# Side-chain preferences of a nanobody against an ArsR-family regulator

The surface that the nanobody covers is largely helical. Alanines, cysteines and aliphatic side chains make up much of it, interspersed with a few polar and acidic groups, and neighbouring loops complete the site. It belongs to an ArsR-family transcriptional regulator from Pseudomonadota. All structures and binding effects described here come from computation, and none has been measured.

Target sequence: MAIPLPAEGQPAVIKTDETFESAAELFRVMSAPMRLKIINCLCDGEKNVSYLLTRVHTTQPNMSQHLNTLYQAGLVAKRREGVQIFYRIADQRIVAICEAVCHDIAAKAAS

Starting nanobody (VHH, 122 residues): QVQLQESGGGLVQPGGSLRLSCAASGFTFSNHSMYWVRQAPEKGLEWVSSIFILTGSTYYKDSVKGRFTVSRDNAKNTLYLQMNSLKPEDAAQYYCARLRLFAPPPEIFGYRGQGTQVTVSS

Modelled complex:
């Protein structure tokens, strides 16, 4: 059975304030320079906390706080391997958003 | 380790065509937007084209718009650039690139291969 195409004139219904709040939370979590640096490090694959500390200049407690913020927001996932915890990007949208922000810089870099 | 390898360059006459390929490995190709950049002798890197992962939208430098087409095959981890109606000013070393996010130019294109040469002459 073919699914009927929507009738013309049926507008997209703007979702509730919950949809706007969810989007705003995503942007809030992404709006910290430290968390953007962490996301950048994770673009190449999963990393443990020791690796992240070699690339992002901060203390271990501050790193853990930022990683937990990203984890609780569902933007990264973690797995335990022995005594180490490895993080990876879980929401691919954050990479695409970062790329979109950088696009104008990239387009002008060689002009 | 991010690896990109360009191929398909060569010598063509003005008005000719070439199709460049870029084989990608060492990262999840389907999760990243990809770029074509080029460098003529004694010039800096010049952005040529992009294909964004989020929307699939393609973008082109004005001087190549209508002549060049970027595309990708995520199953083959391969990026393509179809170049038609080539002009002498298109002669350059062509690179595919993945952004090094938030890096300043030229390091923002720091993930790129060795390049492939395109020469346009009569």
């Amino acid at each position: 059975m073919a699914i009927p195409l929507p009738a013309e004139g049926q507008p997209a219904v703007i979702k509730t304030d919950e949809t706007f709040e969810s989007a705003a939370e995503l942007f809030r979590v992404m709006s910290a320079p430290m968390r953007l640096k962490i996301i950048n490090c994770l673009c190449d694959g999963e990393k443990n906390v020791s690796y992240l500390l070699t690339r992002v200049h901060t203390t271990q407690p501050n790193m853990s706080q930022h990683l937990n913020t990203l984890y609780q927001a569902g933007l990264v996932a973690k797995r335990r391997e022995g005594v180490q915890i490895f993080y990876r990007i879980a929401d691919q949208r954050i990479v695409a958003i970062c790329e979109a922000v950088c696009h104008d810089i990239a387009a002008k870099a060689a002009s | 380790q991010v690896q990109l390898q360009e191929s398909g360059g060569g010598l063509v006459q003005p008005g000719g065509s070439l199709r460049l390929s870029c084989a990608a490995s060492g990262f999840t190709f389907s999760n990243h937007s990809m770029y074509w950049v080029r460098q003529a002798p004694e010039k800096g890197l010049e952005w040529v084209s992009s294909i964004f992962i989020l929307t699939g939208s393609t973008y082109y430098k004005d001087s190549v718009k209508g002549r060049f087409t970027v595309s990708r095959d995520n199953a083959k981890n391969t990026l393509y650039l179809q170049m038609n109606s080539l002009k002498p000013e298109d002669a350059a070393q062509y690179y595919c690139a993945r952004l090094r996010l938030f890096a300043p130019p030229p390091e923002i294109f720091g993930y790129r291969g060795q390049g492939t040469q395109v020469t346009v002459s009569s």

Residues are numbered sequentially along each chain, without an antibody numbering scheme. In the starting model, the binder's first complementarity-determining region (CDR1) forms hydrogen bonds with target Gln92 and Glu99, while CDR2 rests on Ala96 and His103. CDR3 covers a mostly nonpolar strip running from target Cys98 to Ala109 and makes polar contacts with Asp44. Each variant carries one mutation relative to the reference, meaning the best design so far, and replaces it only if predicted to be better.

## 1. Ile108→Leu

Ile108, in the binder's CDR3, lies against target Ile105 and Ala106. According to the model, binding moves downward when it becomes leucine, and the starting design remains the reference. The variant cannot be placed reliably on the target, so its contacts are unknown. Since the two side chains match in size and are similarly hydrophobic, the difference probably lies in shape, with the β-branched isoleucine fitting this part of the helix better.

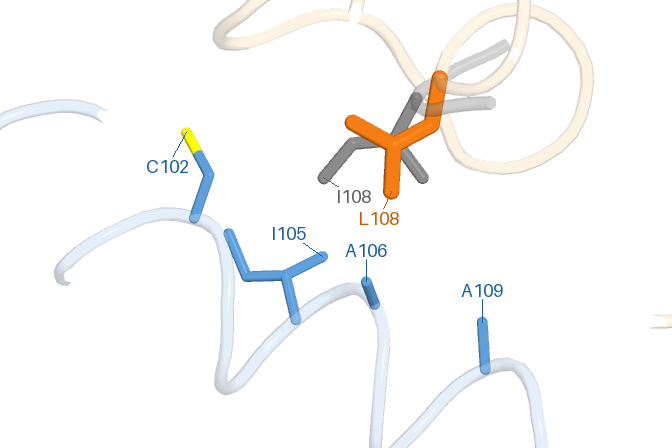
Ile108→Leu, with the old side chain in gray, the new one in orange, and target Cys102, Ile105, Ala106 and Ala109 in blue. Throughout, dashed lines are the polar contacts of just the one model drawn; some don't hold up in repeat predictions, and the text doesn't count them.

## 2. Ser33→Arg

Ser33 of CDR1 forms hydrogen bonds with target Glu99 through both its backbone and its hydroxyl. Carrying arginine here, the binder is expected to attach less firmly, and serine stays. No dependable structure of the complex emerges. A positive charge beside a glutamate looks attractive, but arginine may be too long for a position whose backbone already touches that residue.

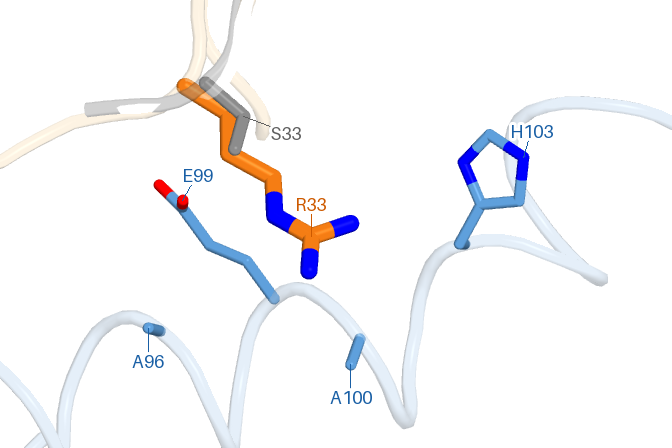
Ser33→Arg beside target Ala96, Glu99, Ala100 and His103.

## 3. Asn31→Ser

Asn31 of CDR1 rests on target Gln92 and forms a hydrogen bond with it. In a word, the predicted effect of shortening it to serine is neutral, so the reference is unchanged. Ser31 only grazes target Gln92, Val95 and Glu99. Other contacts rearrange: binder Trp47 gains a backbone hydrogen bond with target Ala110, for example, while binder Tyr35 leaves target Ala106. Either the bond to Gln92 contributes little, or the rearrangement offsets its loss.

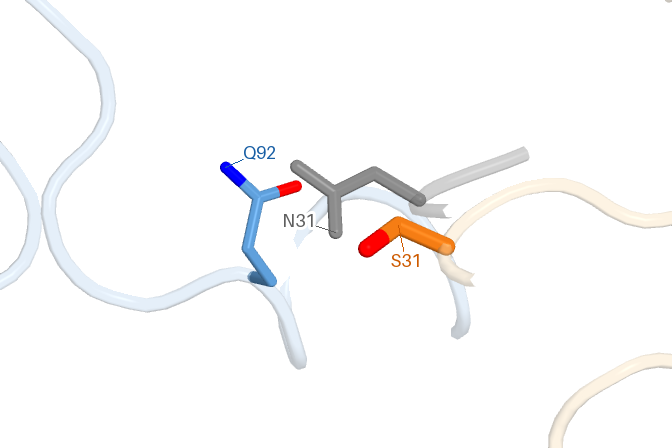
Asn31→Ser beside target Gln92.

## 4. Leu101→Pro

Leu101 of CDR3 sits against target Cys98, Glu99 and Cys102, near the middle of the site. With proline in its place, predicted affinity is compromised, and the mutation is dropped. The model offers no trustworthy binding geometry. Proline has a shorter reach than leucine and restricts the backbone, so lost packing and a distorted loop are both plausible causes.

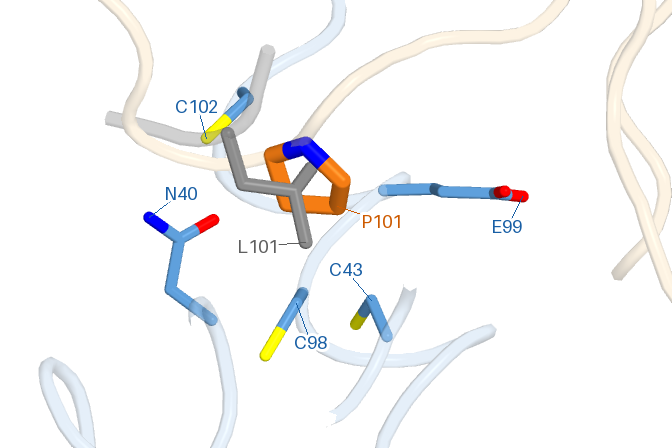
Leu101→Pro with target Asn40, Cys43, Cys98, Glu99 and Cys102.

## 5. Ala103→Gly

Ala103 of CDR3 makes only glancing contact with target Ile105. When glycine removes its methyl group, computed binding falls below that of the reference, which keeps alanine. The variant's placement is uncertain, and so marginal a contact does not explain the loss. One possibility is that glycine loosens the loop that presents binder Leu101 and Phe102 to the target.

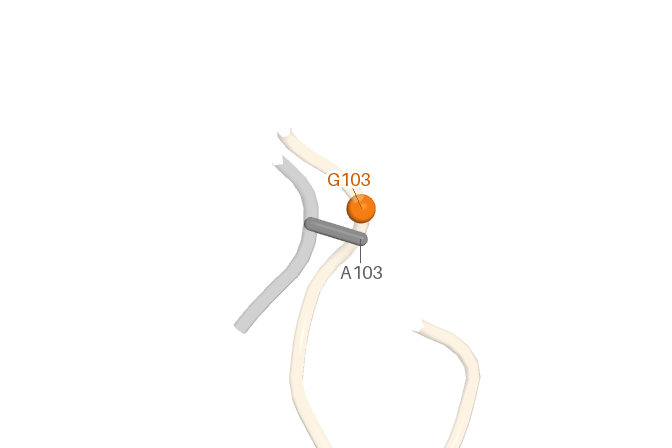
Ala103→Gly, with no target residue near enough to be drawn.

## 6. Ser33→Lys

Lysine replaces binder Ser33, exchanging the hydroxyl that bonds to target Glu99 for an amine on a long, flexible chain. With this mutation, the binder is predicted to hold far less firmly, and it is not adopted. No reliable complex is available to inspect. As with arginine, any attraction to the glutamate seems outweighed by the added bulk and the loss of a short, well-placed hydrogen-bond donor.

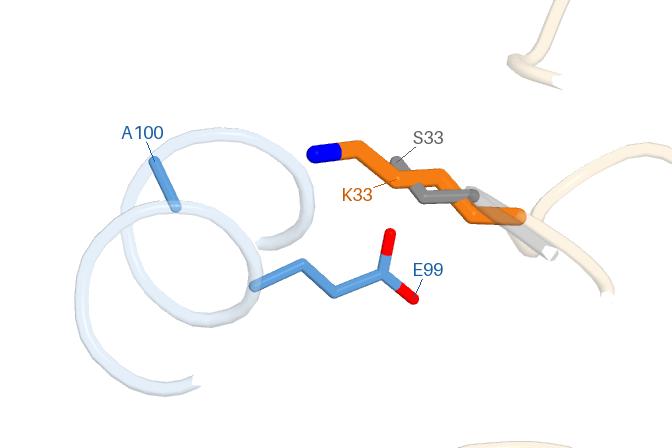
Ser33→Lys beside target Glu99 and Ala100.

## 7. Arg98→His

Arg98 of the binder's CDR3 forms a salt bridge with Asp44, in a loop of the target. The model's verdict on histidine at this position is, in a word, worse, and arginine is retained. The new contacts cannot be assigned with confidence. Histidine is shorter and mostly uncharged at neutral pH, so it probably cannot maintain the ion pair.

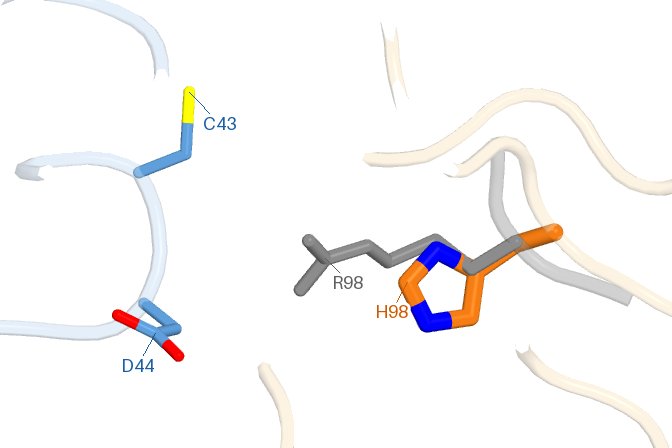
Arg98→His beside target Cys43 and Asp44.

## 8. Asn31→Thr

Threonine, a small β-branched polar residue, replaces binder Asn31 at its hydrogen-bonded contact with target Gln92. Modelled affinity is essentially unaltered, and the reference stands. Thr31 preserves both the bond and the packing against Gln92, while framework Glu46 loses its contact with target Ala110. Threonine appears to be an adequate substitute that brings no further benefit.

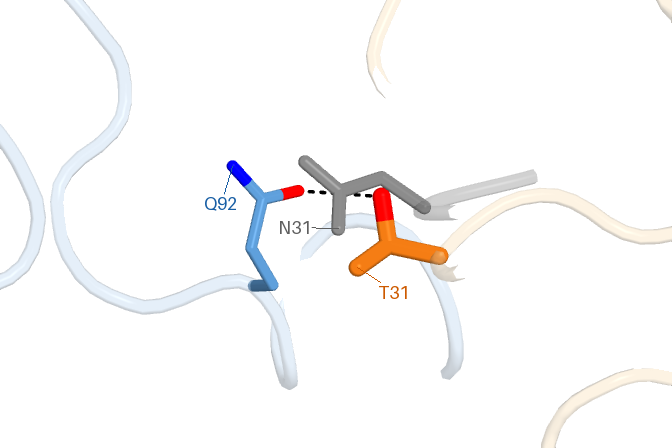
Asn31→Thr next to target Gln92.

## 9. Ser33→His

This variant puts a histidine ring in place of binder Ser33, the hydrogen-bonding partner of target Glu99. Predicted binding moves downward relative to the reference, and the mutation is discarded. The model does not settle on a credible complex. Histidine can donate a hydrogen bond, but its ring is presumably too large to do so from the position that the serine hydroxyl occupies.

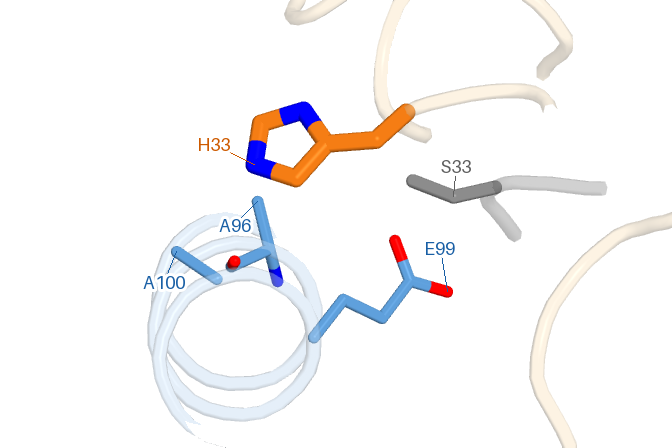
Ser33→His with target Ala96, Glu99 and Ala100.

## 10. Asn31→His

Histidine is next placed at binder position 31, where asparagine touches and bonds to target Gln92. The resulting binder is expected to attach about as firmly as the reference, so asparagine remains. His31 makes the same interactions with Gln92, although binder Tyr35 and Phe109 lose contact with target Ala106 and Ala109, respectively. The similar results for serine, threonine and histidine suggest a position that tolerates polar side chains of varied size.

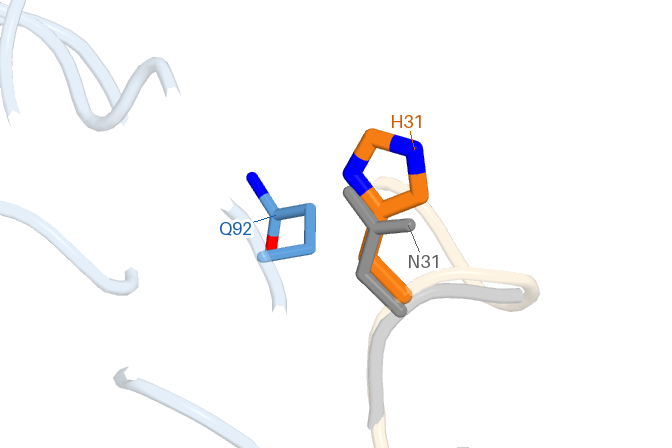
Asn31→His next to target Gln92.

## 11. His32→Tyr

His32 of CDR1 lies against target Cys43. Put simply, the prediction for tyrosine here is better, and this variant becomes the reference. Tyr32 forms a hydrogen bond with the backbone of Cys43 and packs against target Val95. The longer side chain probably helps by supplying both a nonpolar surface for the valine and a polar tip that reaches the target's main chain.

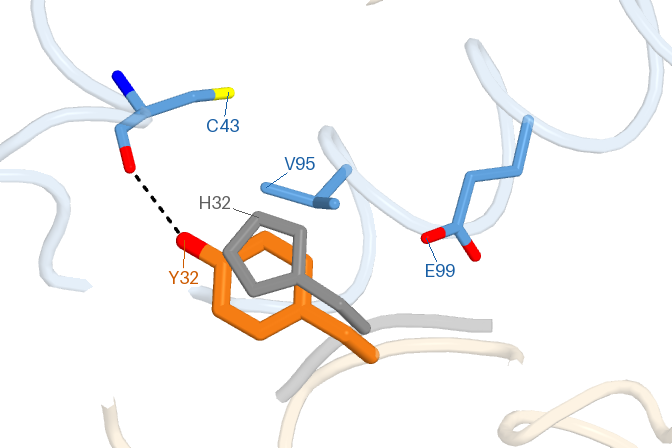
His32→Tyr among target Cys43, Val95 and Glu99.

## 12. Tyr32→Arg

Arginine replaces the newly installed Tyr32, which touches target Val95 and bonds to the backbone of target Cys43. Predicted affinity is improved, and Arg32 is carried forward in the new reference. It keeps the packing against Val95 and forms a salt bridge with target Glu99. Elsewhere, binder Phe102 gains contact with target Asn40, and binder Arg98 loses a hydrogen bond to the Cys43 backbone.

The salt bridge is the likeliest source of the gain. Arginine is unfavourable at neighbouring position 33, which suggests that a complementary charge helps only where the side chain has room to approach its partner.

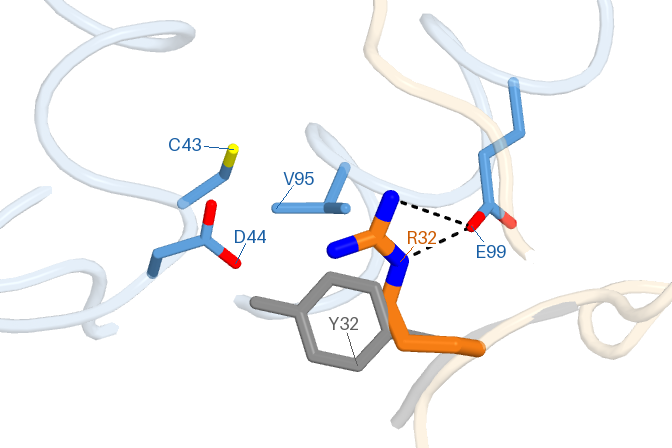
Tyr32→Arg among target Cys43, Asp44, Val95 and Glu99.

## 13. Tyr35→Phe

In the current reference, Tyr35 of CDR1 forms a hydrogen bond with target His103. When phenylalanine removes the hydroxyl, modelled binding moves neither appreciably up nor down, and tyrosine is kept. Phe35 packs against His103, which now bonds to binder Ser50. Binder Ser33 also gains packing against target Glu99, while binder Ile108 loses contact with target Ile105. The hydroxyl seems dispensable, perhaps because the histidine finds another partner.

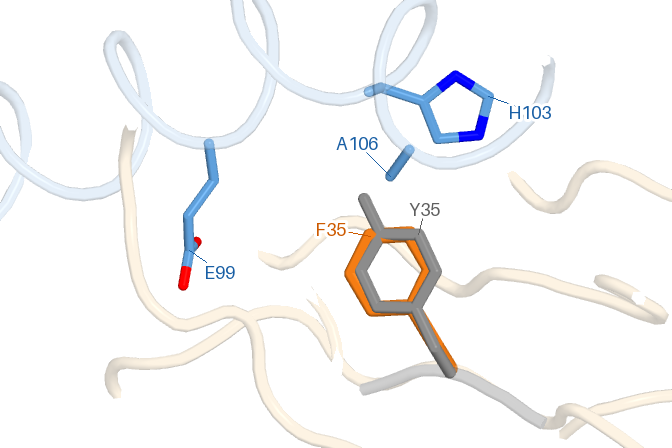
Tyr35→Phe with target Glu99, His103 and Ala106.

## 14. Leu101→Gly

Glycine removes the whole side chain of binder Leu101, which covers target Cys98, Glu99 and Cys102. Carrying this mutation, the binder is predicted to attach far less firmly, so leucine stays. The bound arrangement is too uncertain to describe. The likely costs are a gap in the central nonpolar packing and a more mobile CDR3.

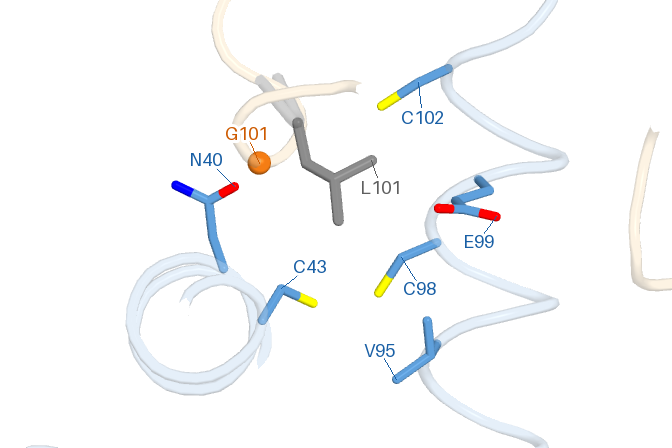
Leu101→Gly with target Asn40, Cys43, Val95, Cys98, Glu99 and Cys102.

## 15. Ser33→Lys with Arg32 present

Lysine again replaces binder Ser33, whose backbone and hydroxyl still bond to target Glu99, now alongside binder Arg32. In brief, the computed result is far worse, and the reference is unchanged. Once more, no dependable complex is obtained. The penalty appears with either histidine or arginine at position 32, which points to a poor fit at position 33 itself.

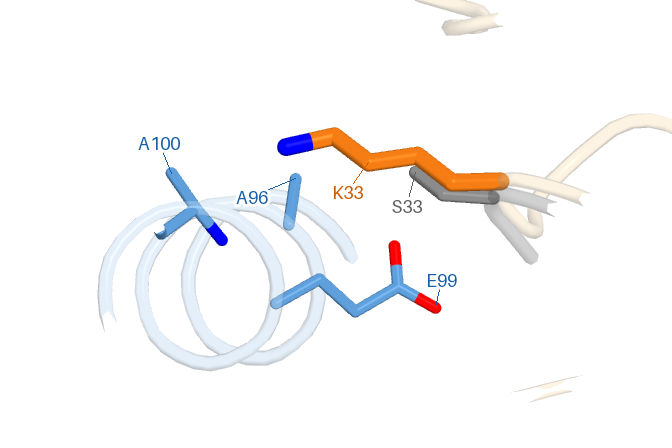
Ser33→Lys with target Ala96, Glu99 and Ala100.

## 16. Phe52→Leu

Phe52 of CDR2 rests on target Ala100 and His103 in the reference. With the smaller leucine, affinity is predicted to improve, and this variant becomes the reference. Leu52 retains only the contact with His103, but its neighbours gain interactions. Binder Ser33 packs against target Glu99, binder Tyr35 packs against His103, and binder Ser50 forms a hydrogen bond with that histidine.

Removing the aromatic ring may let these residues settle closer to the helix. The Ser33 and Ser50 contacts also appear in the neutral Tyr35→Phe variant, however, so they may not account for the whole gain.

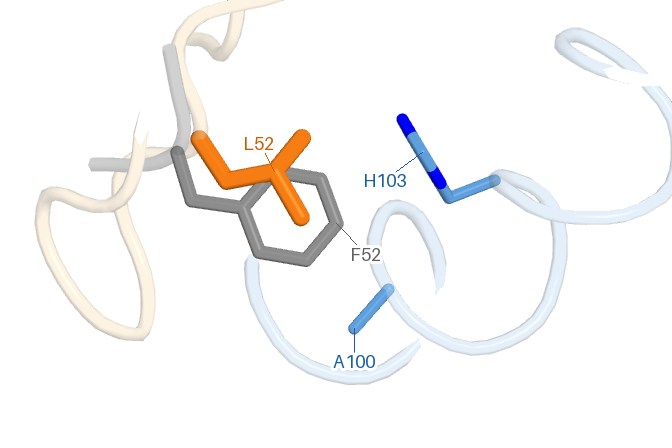
Phe52→Leu beside target Ala100 and His103.

## 17. Leu101→Pro with Arg32 and Leu52 present

Binder Leu101 now contacts target Cys98 and Glu99. After its mutation to proline, the model places binding far below that of the reference, and leucine is retained. Pro101 merely brushes target Asn40, Glu99 and Cys102. Binder Arg32, Tyr35 and Pro105 also lose packing along the helix, and new contacts with target Ala100 and Ala110 evidently do not compensate. Because both rigid proline and flexible glycine are unfavourable here, the missing leucine side chain is the simplest shared explanation.

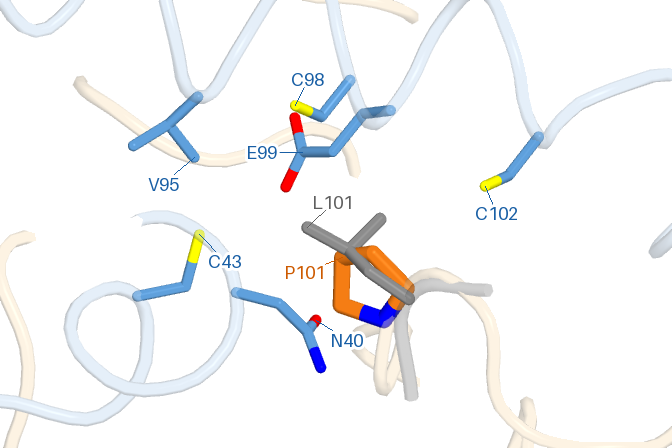
Leu101→Pro among target Asn40, Cys43, Val95, Cys98, Glu99 and Cys102.

## 18. Ser33→Tyr

Tyrosine replaces binder Ser33, which in this reference packs against target Glu99 as well as bonding to it. The mutated binder is expected to hold far less firmly, and the change is not kept. Tyr33 preserves the backbone hydrogen bond and lies against target Glu99 and His103, but the side-chain hydrogen bond disappears. Although binder Leu99 gains contact with target Cys102, binder Asn31, Leu52 and Leu54 lose their packing against target Gln92, His103 and Ala96, respectively. The ring probably wedges CDR1 and CDR2 away from the helix, consistent with the penalty for every larger residue tried here.

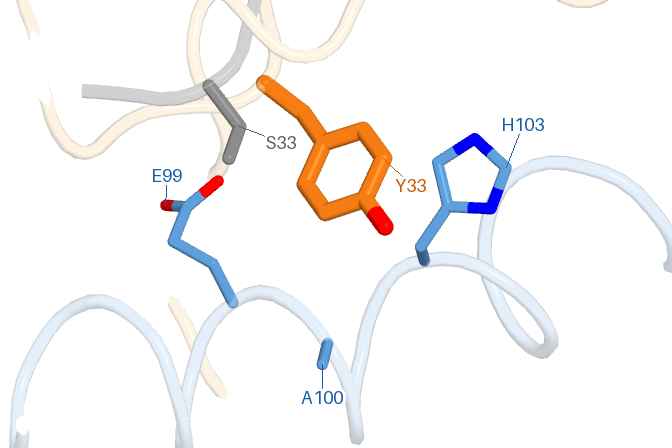
Ser33→Tyr with target Glu99, Ala100 and His103.

## The best design and the preferences of the target

The best design overall is variant 16, which differs from the start by His32→Arg (by way of tyrosine) and Phe52→Leu. It is predicted to bind far better than the starting nanobody, and its interface is modelled with confidence.

Final sequence: QVQLQESGGGLVQPGGSLRLSCAASGFTFSNRSMYWVRQAPEKGLEWVSSILILTGSTYYKDSVKGRFTVSRDNAKNTLYLQMNSLKPEDAAQYYCARLRLFAPPPEIFGYRGQGTQVTVSS

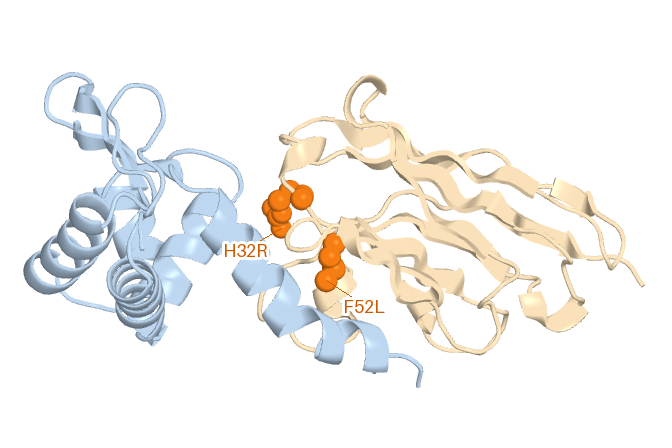
The whole final complex, with the target in pale blue, the binder in pale orange, and the side chains that differ from the start, Arg32 and Leu52, as orange spheres.

The predictions favour a binder that meets the target's acidic residues with precisely placed partners. Target Glu99 is best served by a long, positive side chain at binder position 32, where arginine also covers target Val95, and by a small hydrogen-bonding serine at position 33. Target Asp44 pairs with binder Arg98 and also bonds to binder Tyr111, whose contribution is untested.

Along the helix, the predictions favour aliphatic side chains of suitable shape: leucine at binder position 101 against target Cys98 and Glu99, isoleucine at 108 against Ile105 and Ala106, and leucine in preference to phenylalanine at 52 against His103. Binder Leu99, Phe102, Pro105 and Phe109 extend this nonpolar face, although no variant tests them. Position 31 accepts several polar residues, and position 35 accepts either tyrosine or phenylalanine.

The changes to avoid in the binder, according to the model, are a bulky residue at position 33, even one of complementary charge, and proline or glycine at 101. Histidine at 98, glycine at 103 and leucine at 108 also lower predicted affinity, so even a seemingly conservative substitution can be costly in CDR3.